Substitutions in a minibinder against a DUF2938 domain-containing protein

The target is a DUF2938 domain-containing protein from Alphaproteobacteria.

Target sequence: MDFLELMAWGSVLGLGATLVTDCVGLLRQGFAATHGFYCLVGRWLGSVHRQGLFHGDIRATQPVQAEAALGWAAHIGLGVVFGMGFAALFGPGALRMPQVWQGLSFGVLTILVPWLVFQPFFGWGIAVSKTPEPWRMRLRGLITHGVFGLGLWLSALLLSGLVD

Starting binder sequence: GGPTQEEVAEILARGLFYEPDEEDKDSPEAAALRRRIAELVAEAIFALVEARRVGGEEKRRLRRRAYRLLVEAFSVALSLYAARQQQ

This is the structural model for those sequences.
Amino acid sequence: MDFLELMAWGSVLGLGATLVTDCVGLLRQGFAATHGFYCLVGRWLGSVHRQGLFHGDIRATQPVQAEAALGWAAHIGLGVVFGMGFAALFGPGALRMPQVWQGLSFGVLTILVPWLVFQPFFGWGIAVSKTPEPWRMRLRGLITHGVFGLGLWLSALLLSGLVD
Amino acid sequence: GGPTQEEVAEILARGLFYEPDEEDKDSPEAAALRRRIAELVAEAIFALVEARRVGGEEKRRLRRRAYRLLVEAFSVALSLYAARQQQ
Repeated sequence: MDFLELMAWGSVLGLGATLVTDCVGLLRQGFAATHGFYCLVGRWLGSVHRQGLFHGDIRATQPVQAEAALGWAAHIGLGVVFGMGFAALFGPGALRMPQVWQGLSFGVLTILVPWLVFQPFFGWGIAVSKTPEPWRMRLRGLITHGVFGLGLWLSALLLSGLVD
Repeated sequence: GGPTQEEVAEILARGLFYEPDEEDKDSPEAAALRRRIAELVAEAIFALVEARRVGGEEKRRLRRRAYRLLVEAFSVALSLYAARQQQ
């Protein structure tokens, strides 16, 4: 399996994991909460011209046109990038012989992106440190990213019969 | 070795649907649907793991079974969502 083929399979794993994560999130938190958070991601991206990267609290920033579409696209795109990163890190063996620890460890590790990037820029502090109940939000995040990791592994199990 | 199918179903039923701060507000019907989703997913996982250990028609049969189980789990998830909307 060459590198481009490996990245193509990684992209598919990322899409599968994103789907699993969103299905679980919809059941746990509902559509409005899930959609609202992705809208905030879109608002962040779409407001960079006016406001730069840092916000006092992204929820108070003026909404931007098409923030929902931008946020959902960014979310799905990030899932694909994570899937490619997973495939690059573990190689073809993760597709041929998927092991749950590979998916879980990688998925949990991806929490560093929201903790160290999104949340500080949103005005919520590193790992939501400036919010009223950061421990609750941190645990919720760990569960979500663990589910993403399980989604990577489940997607690899589903696709393993198609990989040489 | 590893956990049984029933143990995996229990972990999924607790882990996938538990919020750290959430009281269980589900009606008996919604709680049963949560358990059913967990059972279907656990069975699909075990079918996929076994499919890796066999070949030929048995492998194809196990993979088709896993696909059907996951499709049914999605259908039950839609019912759970609807049941939760009714309170």

All structures and changes in binding described here come from prediction, not measurement.

The first candidate changes the binder from D to E at position 21 and I to Y at position 45, and as a result much of its predicted affinity is lost. In the starting design, which serves as the reference, loop residue D21 grazes target R136, and I45 in helix 2 rests against target W153. The candidate cannot be placed reliably on the target, and the effects of the two substitutions cannot be separated.

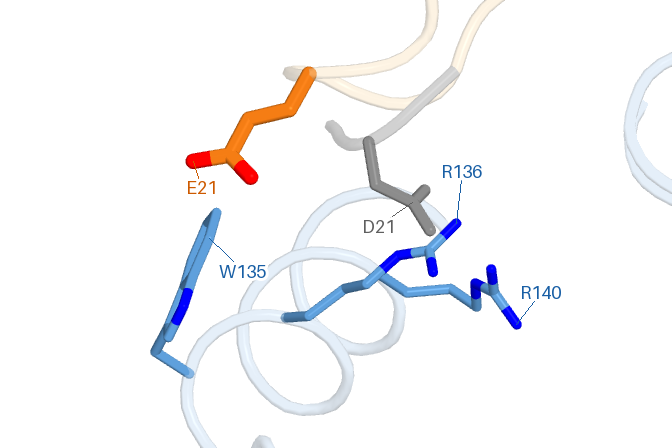
D to E at binder position 21, with the old side chain in gray, the new one in orange, and target W135, R136 and R140 in blue. The close-ups each come from a single predicted structure, whose polar contacts are dashed; the text follows the consensus of the predictions, so the two can differ.

With E to Y at position 19 and I to Y at position 45, predicted binding deteriorates versus the reference. Binder E19, in the loop after helix 1, forms salt bridges with target R28 and R140. Tyrosine lies against these arginines and target I143 and hydrogen bonds to target T144, but offers no negative charge, and binder L16, Y18 and P20 lose their contacts. Binder Y45 still meets target W153, so the loop is the likelier source of the decline.

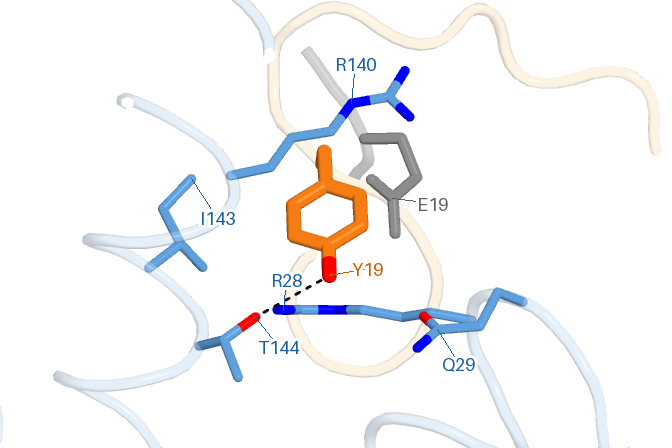
E to Y at binder position 19, with target R28, R140, I143 and T144.

In the prediction, L to W at position 16 appears to compromise binding severely. Binder L16, in helix 1, sits against target V24, whereas tryptophan yields no dependable bound structure. Its large ring may not fit the space available.

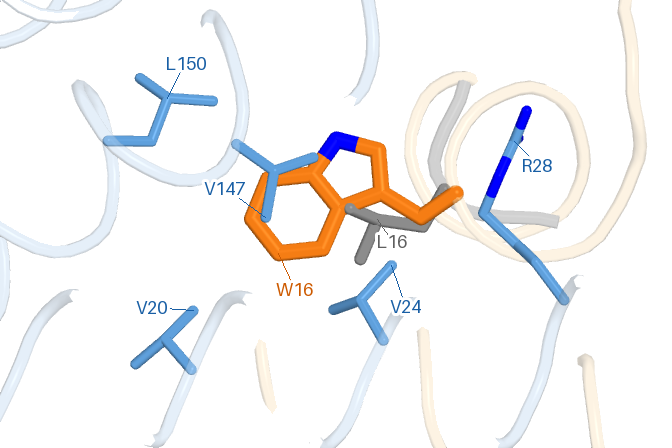
L to W at binder position 16, near target V24, R28 and V147.

With L to P at position 48, computed binding goes down sharply. Binder L48 makes hydrophobic contact with target L157 and L158, and the candidate has no well-defined position on the target. Proline probably both removes that contact and distorts helix 2.

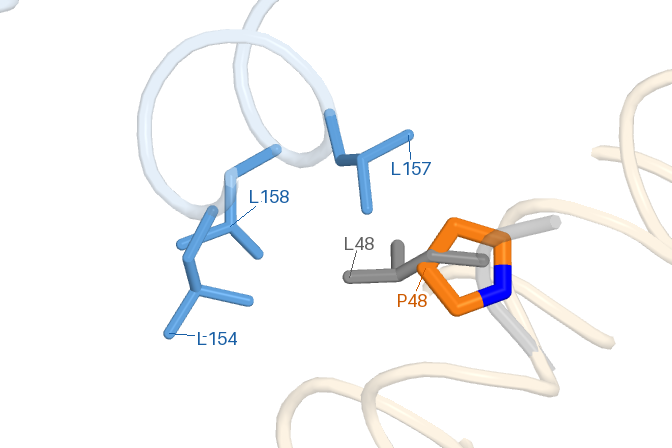
L to P at binder position 48, laid onto the reference pose beside target L154, L157 and L158.

Combining E to Q at position 19 with L to V at position 48 is predicted to make a far looser binder. No reliable complex emerges. Glutamine lacks the charge that pairs with target R28 and R140, and valine has less reach toward target L157 and L158, so either could be responsible.

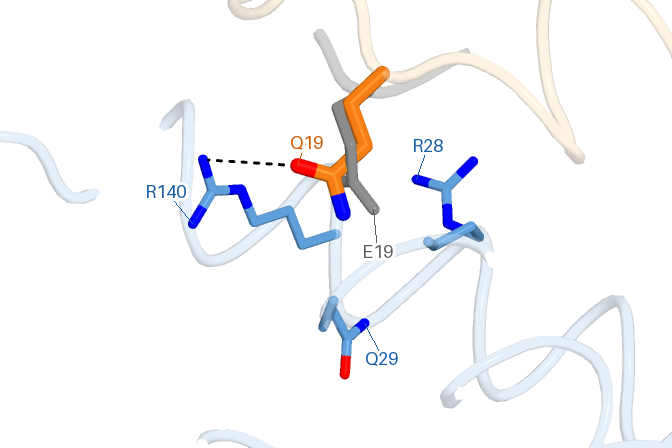
E to Q at binder position 19, with target R28, Q29 and R140.

As a result of L to I at position 16, a large amount of predicted affinity is gained. Isoleucine keeps the contact with target V24, reaches target V147 and adds a backbone hydrogen bond to target R28. Elsewhere, binder V49 meets target W153, and binder R34 and Y67 hydrogen bond to the backbone of target L27 and L158, respectively, although binder P20 leaves target L139. Because leucine and isoleucine are isomers, the gain points to shape rather than size. This candidate becomes the reference.

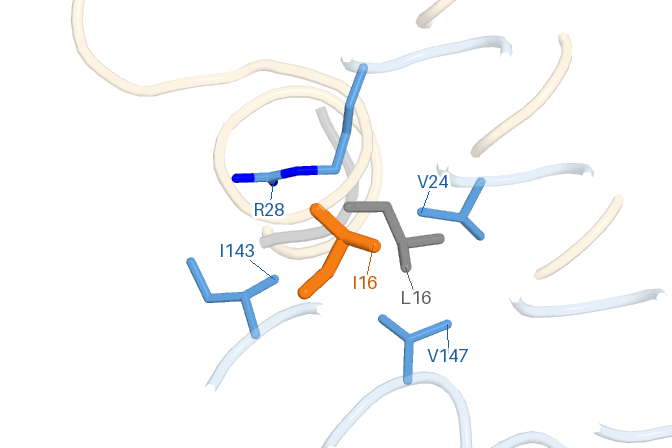
L to I at binder position 16, among target V24, R28, I143 and V147.

With I to E at position 16, modelled binding deteriorates greatly versus the new reference. The candidate has no trustworthy docked structure. Placing a carboxylate against the nonpolar target V24 and V147 presumably costs hydration with little in return.

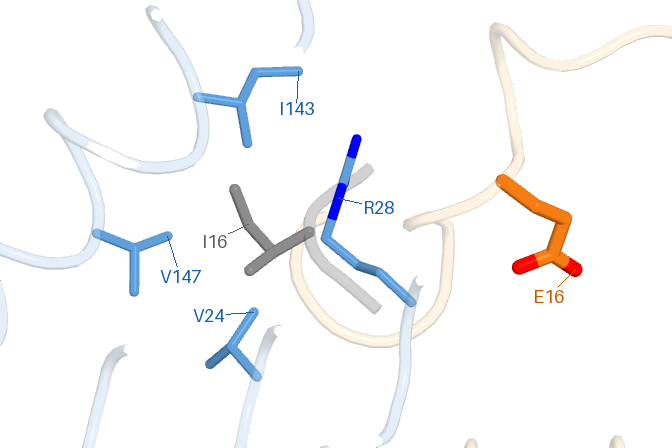
I to E at binder position 16, laid onto the reference pose near target V24, R28 and V147.

V to I at position 49 appears to compromise predicted binding. Both side chains, in helix 2, lie against target W153. Binder R34 loses its hydrogen bond to target L27, while binder D21 and L80 gain contacts with target R136 and L27, respectively. These mixed changes do not clearly explain the decline.

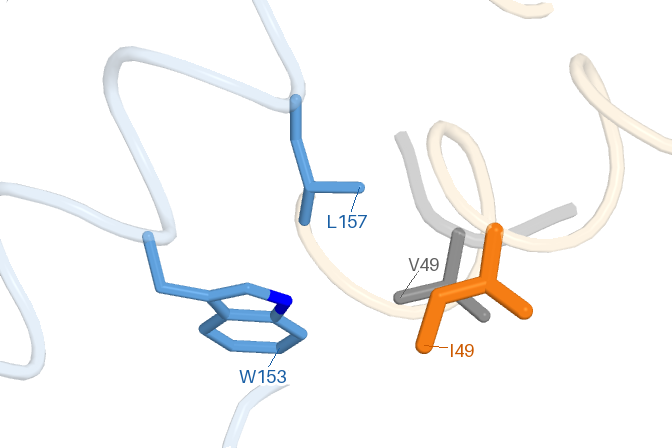
V to I at binder position 49, beside target W153 and L157.

With E to D at position 19 and L to P at position 70, expected binding goes down steeply. In the reference, binder E19 pairs with target R28 and R140, and binder L70 only brushes target L158. The candidate's placement is unresolved. Aspartate has a shorter reach and proline may disrupt helix 3, but neither effect is isolated.

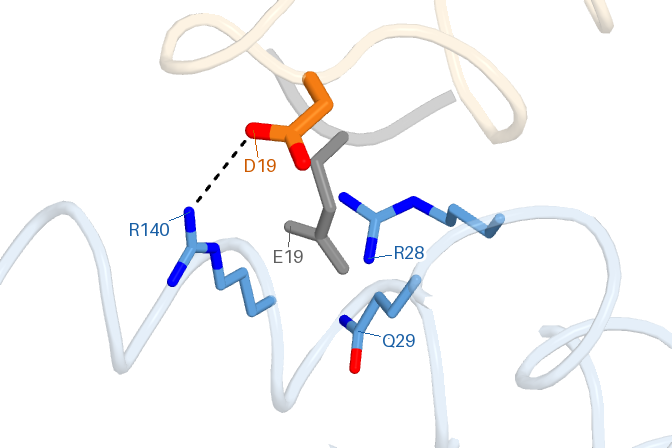
E to D at binder position 19, with target R28, Q29 and R140.

Y to V at position 18 is predicted to make a tighter binder than the reference. Binder Y18 forms a backbone hydrogen bond to target R28, which valine hardly contacts, and binder G15, R34 and Y67 also lose hydrogen bonds. In exchange, binder P20 meets target I143, binder D21 forms a salt bridge with target R140, and binder L80 settles against target L27. The benefit therefore seems indirect, perhaps from a reseating of the loop. The substitution is carried forward.

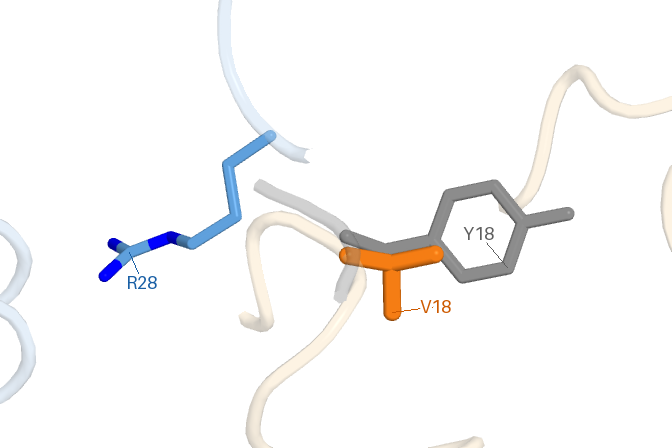
Y to V at binder position 18, next to target R28.

As a result of R to F at position 84, computed affinity is lost. Binder R84, in helix 3, hydrogen bonds to the backbone of target L27, whereas phenylalanine finds no lasting partner. New contacts from binder G15, D21 and R34 do not compensate. The cost may lie in the missing bond or in leaving a large aromatic ring unpartnered.

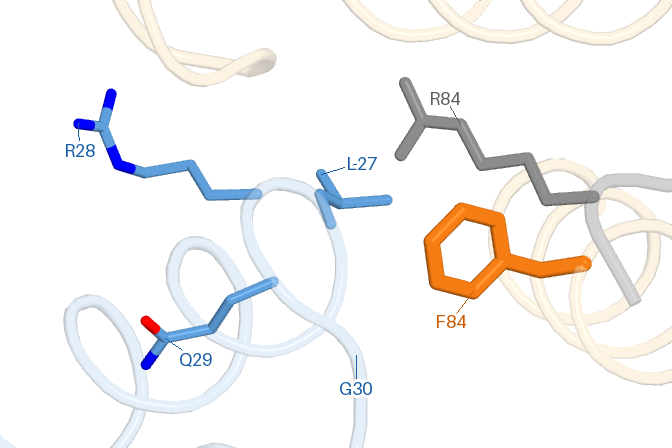
R to F at binder position 84, with target L27, R28, Q29 and G30.

With L to F at position 70 and S to R at position 75, predicted binding improves over the reference. Both positions lie in helix 3. Binder L70 rests on target L158, while F70 rests on target L154, and position 75 has no persistent contact before or after. A better fit of the ring against this leucine-rich helix is plausible, but an indirect contribution from binder R75 cannot be excluded. Both substitutions enter the reference.

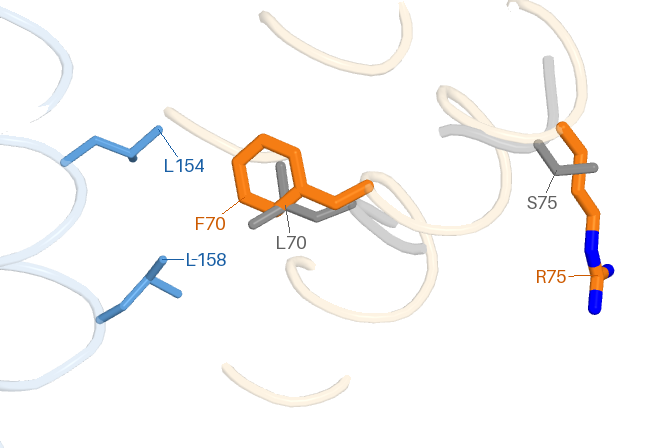
L to F at binder position 70 and S to R at position 75, with target L154 and L158.

In the model, I to M at position 16 together with V to K at position 49 appears to compromise binding heavily. Methionine contacts target V24 instead of V147 and makes a backbone hydrogen bond to target R28. Lysine lies against target L157, giving up valine's contact with target W153, and binder R63 loses its hydrogen bonds to the backbone of target L157 and L158. Both hydrophobic sites are disturbed, and either may matter.

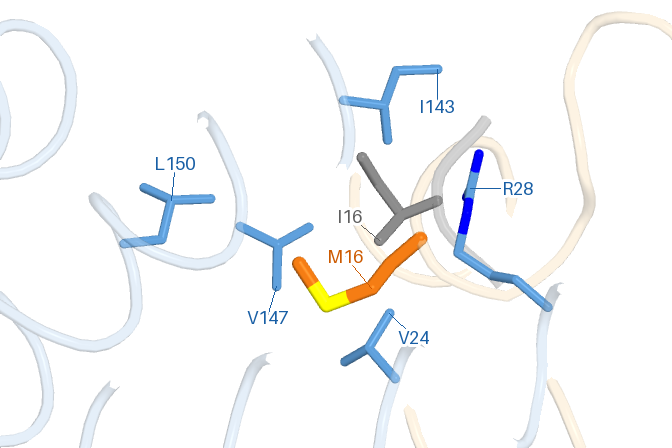
I to M at binder position 16, among target V24, R28, V147 and L150.

With I to L at position 16 and E to D at position 19, predicted binding goes far down. Leucine loses the contact with target V147 and only skims target R28. Aspartate retains the salt bridges to target R28 and R140 but no longer lies closely against those residues. Binder V49 and R63 also lose contacts with target W153 and L157, respectively. The result agrees with the earlier advantage of isoleucine over leucine, leaving the share due to aspartate uncertain.

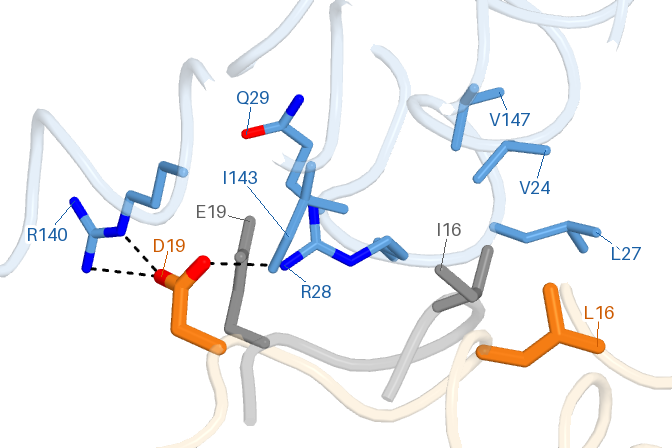
I to L at binder position 16 and E to D at position 19, with target V24, R28, R140 and V147.

R to V at position 84 is expected to make the binder neither tighter nor looser. The arginine's hydrogen bond to target L27 disappears, but binder R34 bonds to the backbone of that residue and binder I37 moves against it. The bond from position 84 thus seems replaceable, suggesting that the earlier loss has more to do with phenylalanine itself. The reference keeps R84.

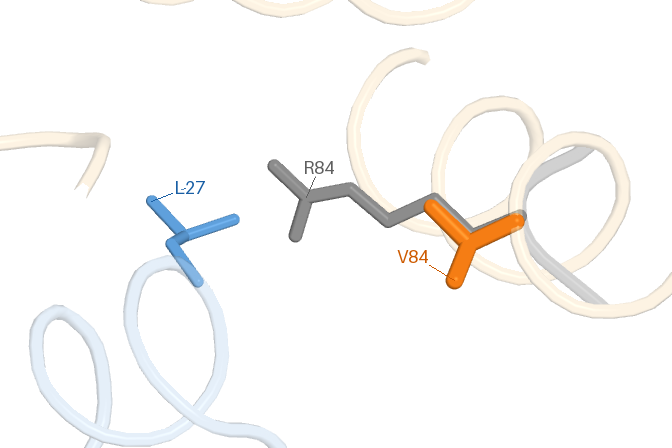
R to V at binder position 84, near target L27.

As a result of D to G at position 21 and I to L at position 37, predicted affinity is gained. Glycine gives up salt bridges with target R136 and R140, and position 37, in helix 2, remains marginally in touch with target L27. Binder I16 regains target V24 and binder Y81 meets target L26, while binder F17 leaves target L27. Contacts at the substituted positions do not explain the gain, although glycine may let the loop relax. Both substitutions are kept.

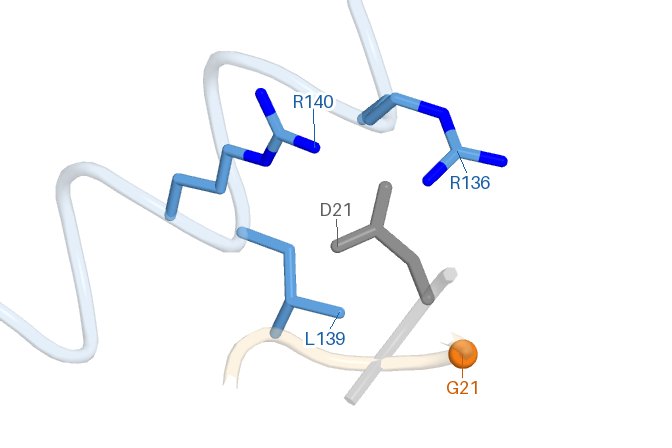
D to G at binder position 21, with target R136, L139 and R140.

With I to V at position 16 and E to K at position 19, computed binding deteriorates versus the reference. The smaller valine keeps its contacts with target V24 and R28 but misses target V147. Lysine lies along target R28 and Q29, forfeits the salt bridges and brings a positive charge near target R140. Binder V18 also loses the backbone hydrogen bond that it makes to target R28 in the reference. Reduced hydrophobic contact and charge repulsion may both contribute.

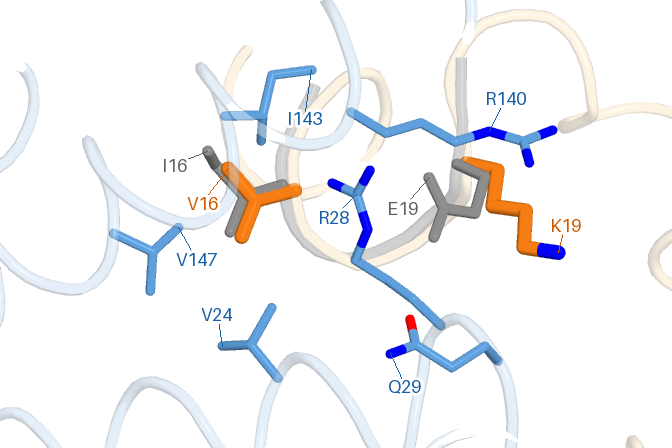
I to V at binder position 16 and E to K at position 19, with target V24, R28, R140 and V147.

The best design overall is the last reference, which is predicted to bind far better than the start and has a confidently modelled interface. It carries L to I at position 16, Y to V at position 18, D to G at position 21, I to L at position 37, L to F at position 70 and S to R at position 75.

Final binder sequence: GGPTQEEVAEILARGIFVEPGEEDKDSPEAAALRRRLAELVAEAIFALVEARRVGGEEKRRLRRRAYRLFVEAFRVALSLYAARQQQ

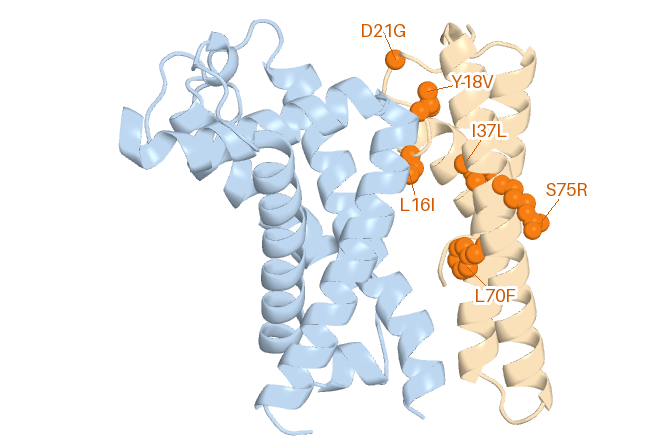
The whole final complex, with the target in pale blue, the binder in pale orange and the side chains that differ from the start as orange spheres.

Against this target, the predictions favor closely fitted hydrophobic side chains and a well-placed negative charge. The clearest preference is for isoleucine at binder position 16, spanning target V24 and V147. Leucine, tryptophan and glutamate each fare far worse there. Glutamate is favored at position 19, where it both lies against and pairs with target R28 and R140, although every replacement comes with a second substitution. Nearby, the loop does better with smaller residues: valine at position 18 and, in combination with binder L37, glycine at position 21.

The predictions also favor nonpolar binder residues I45, L48, V49 and F70 along target W153, L154, L157 and L158, with F70 assessed only alongside binder R75. Binder R52 and R63 add hydrogen bonds to the target backbone, and binder A77, L80 and Y81 cover target L26 and L27, but these positions are not varied. Position 84 accepts arginine or valine and disfavors phenylalanine. The modelled results argue against proline in the contacting helices, charge at the hydrophobic positions, extra bulk at positions 16 and 49, and a positive side chain facing target R140.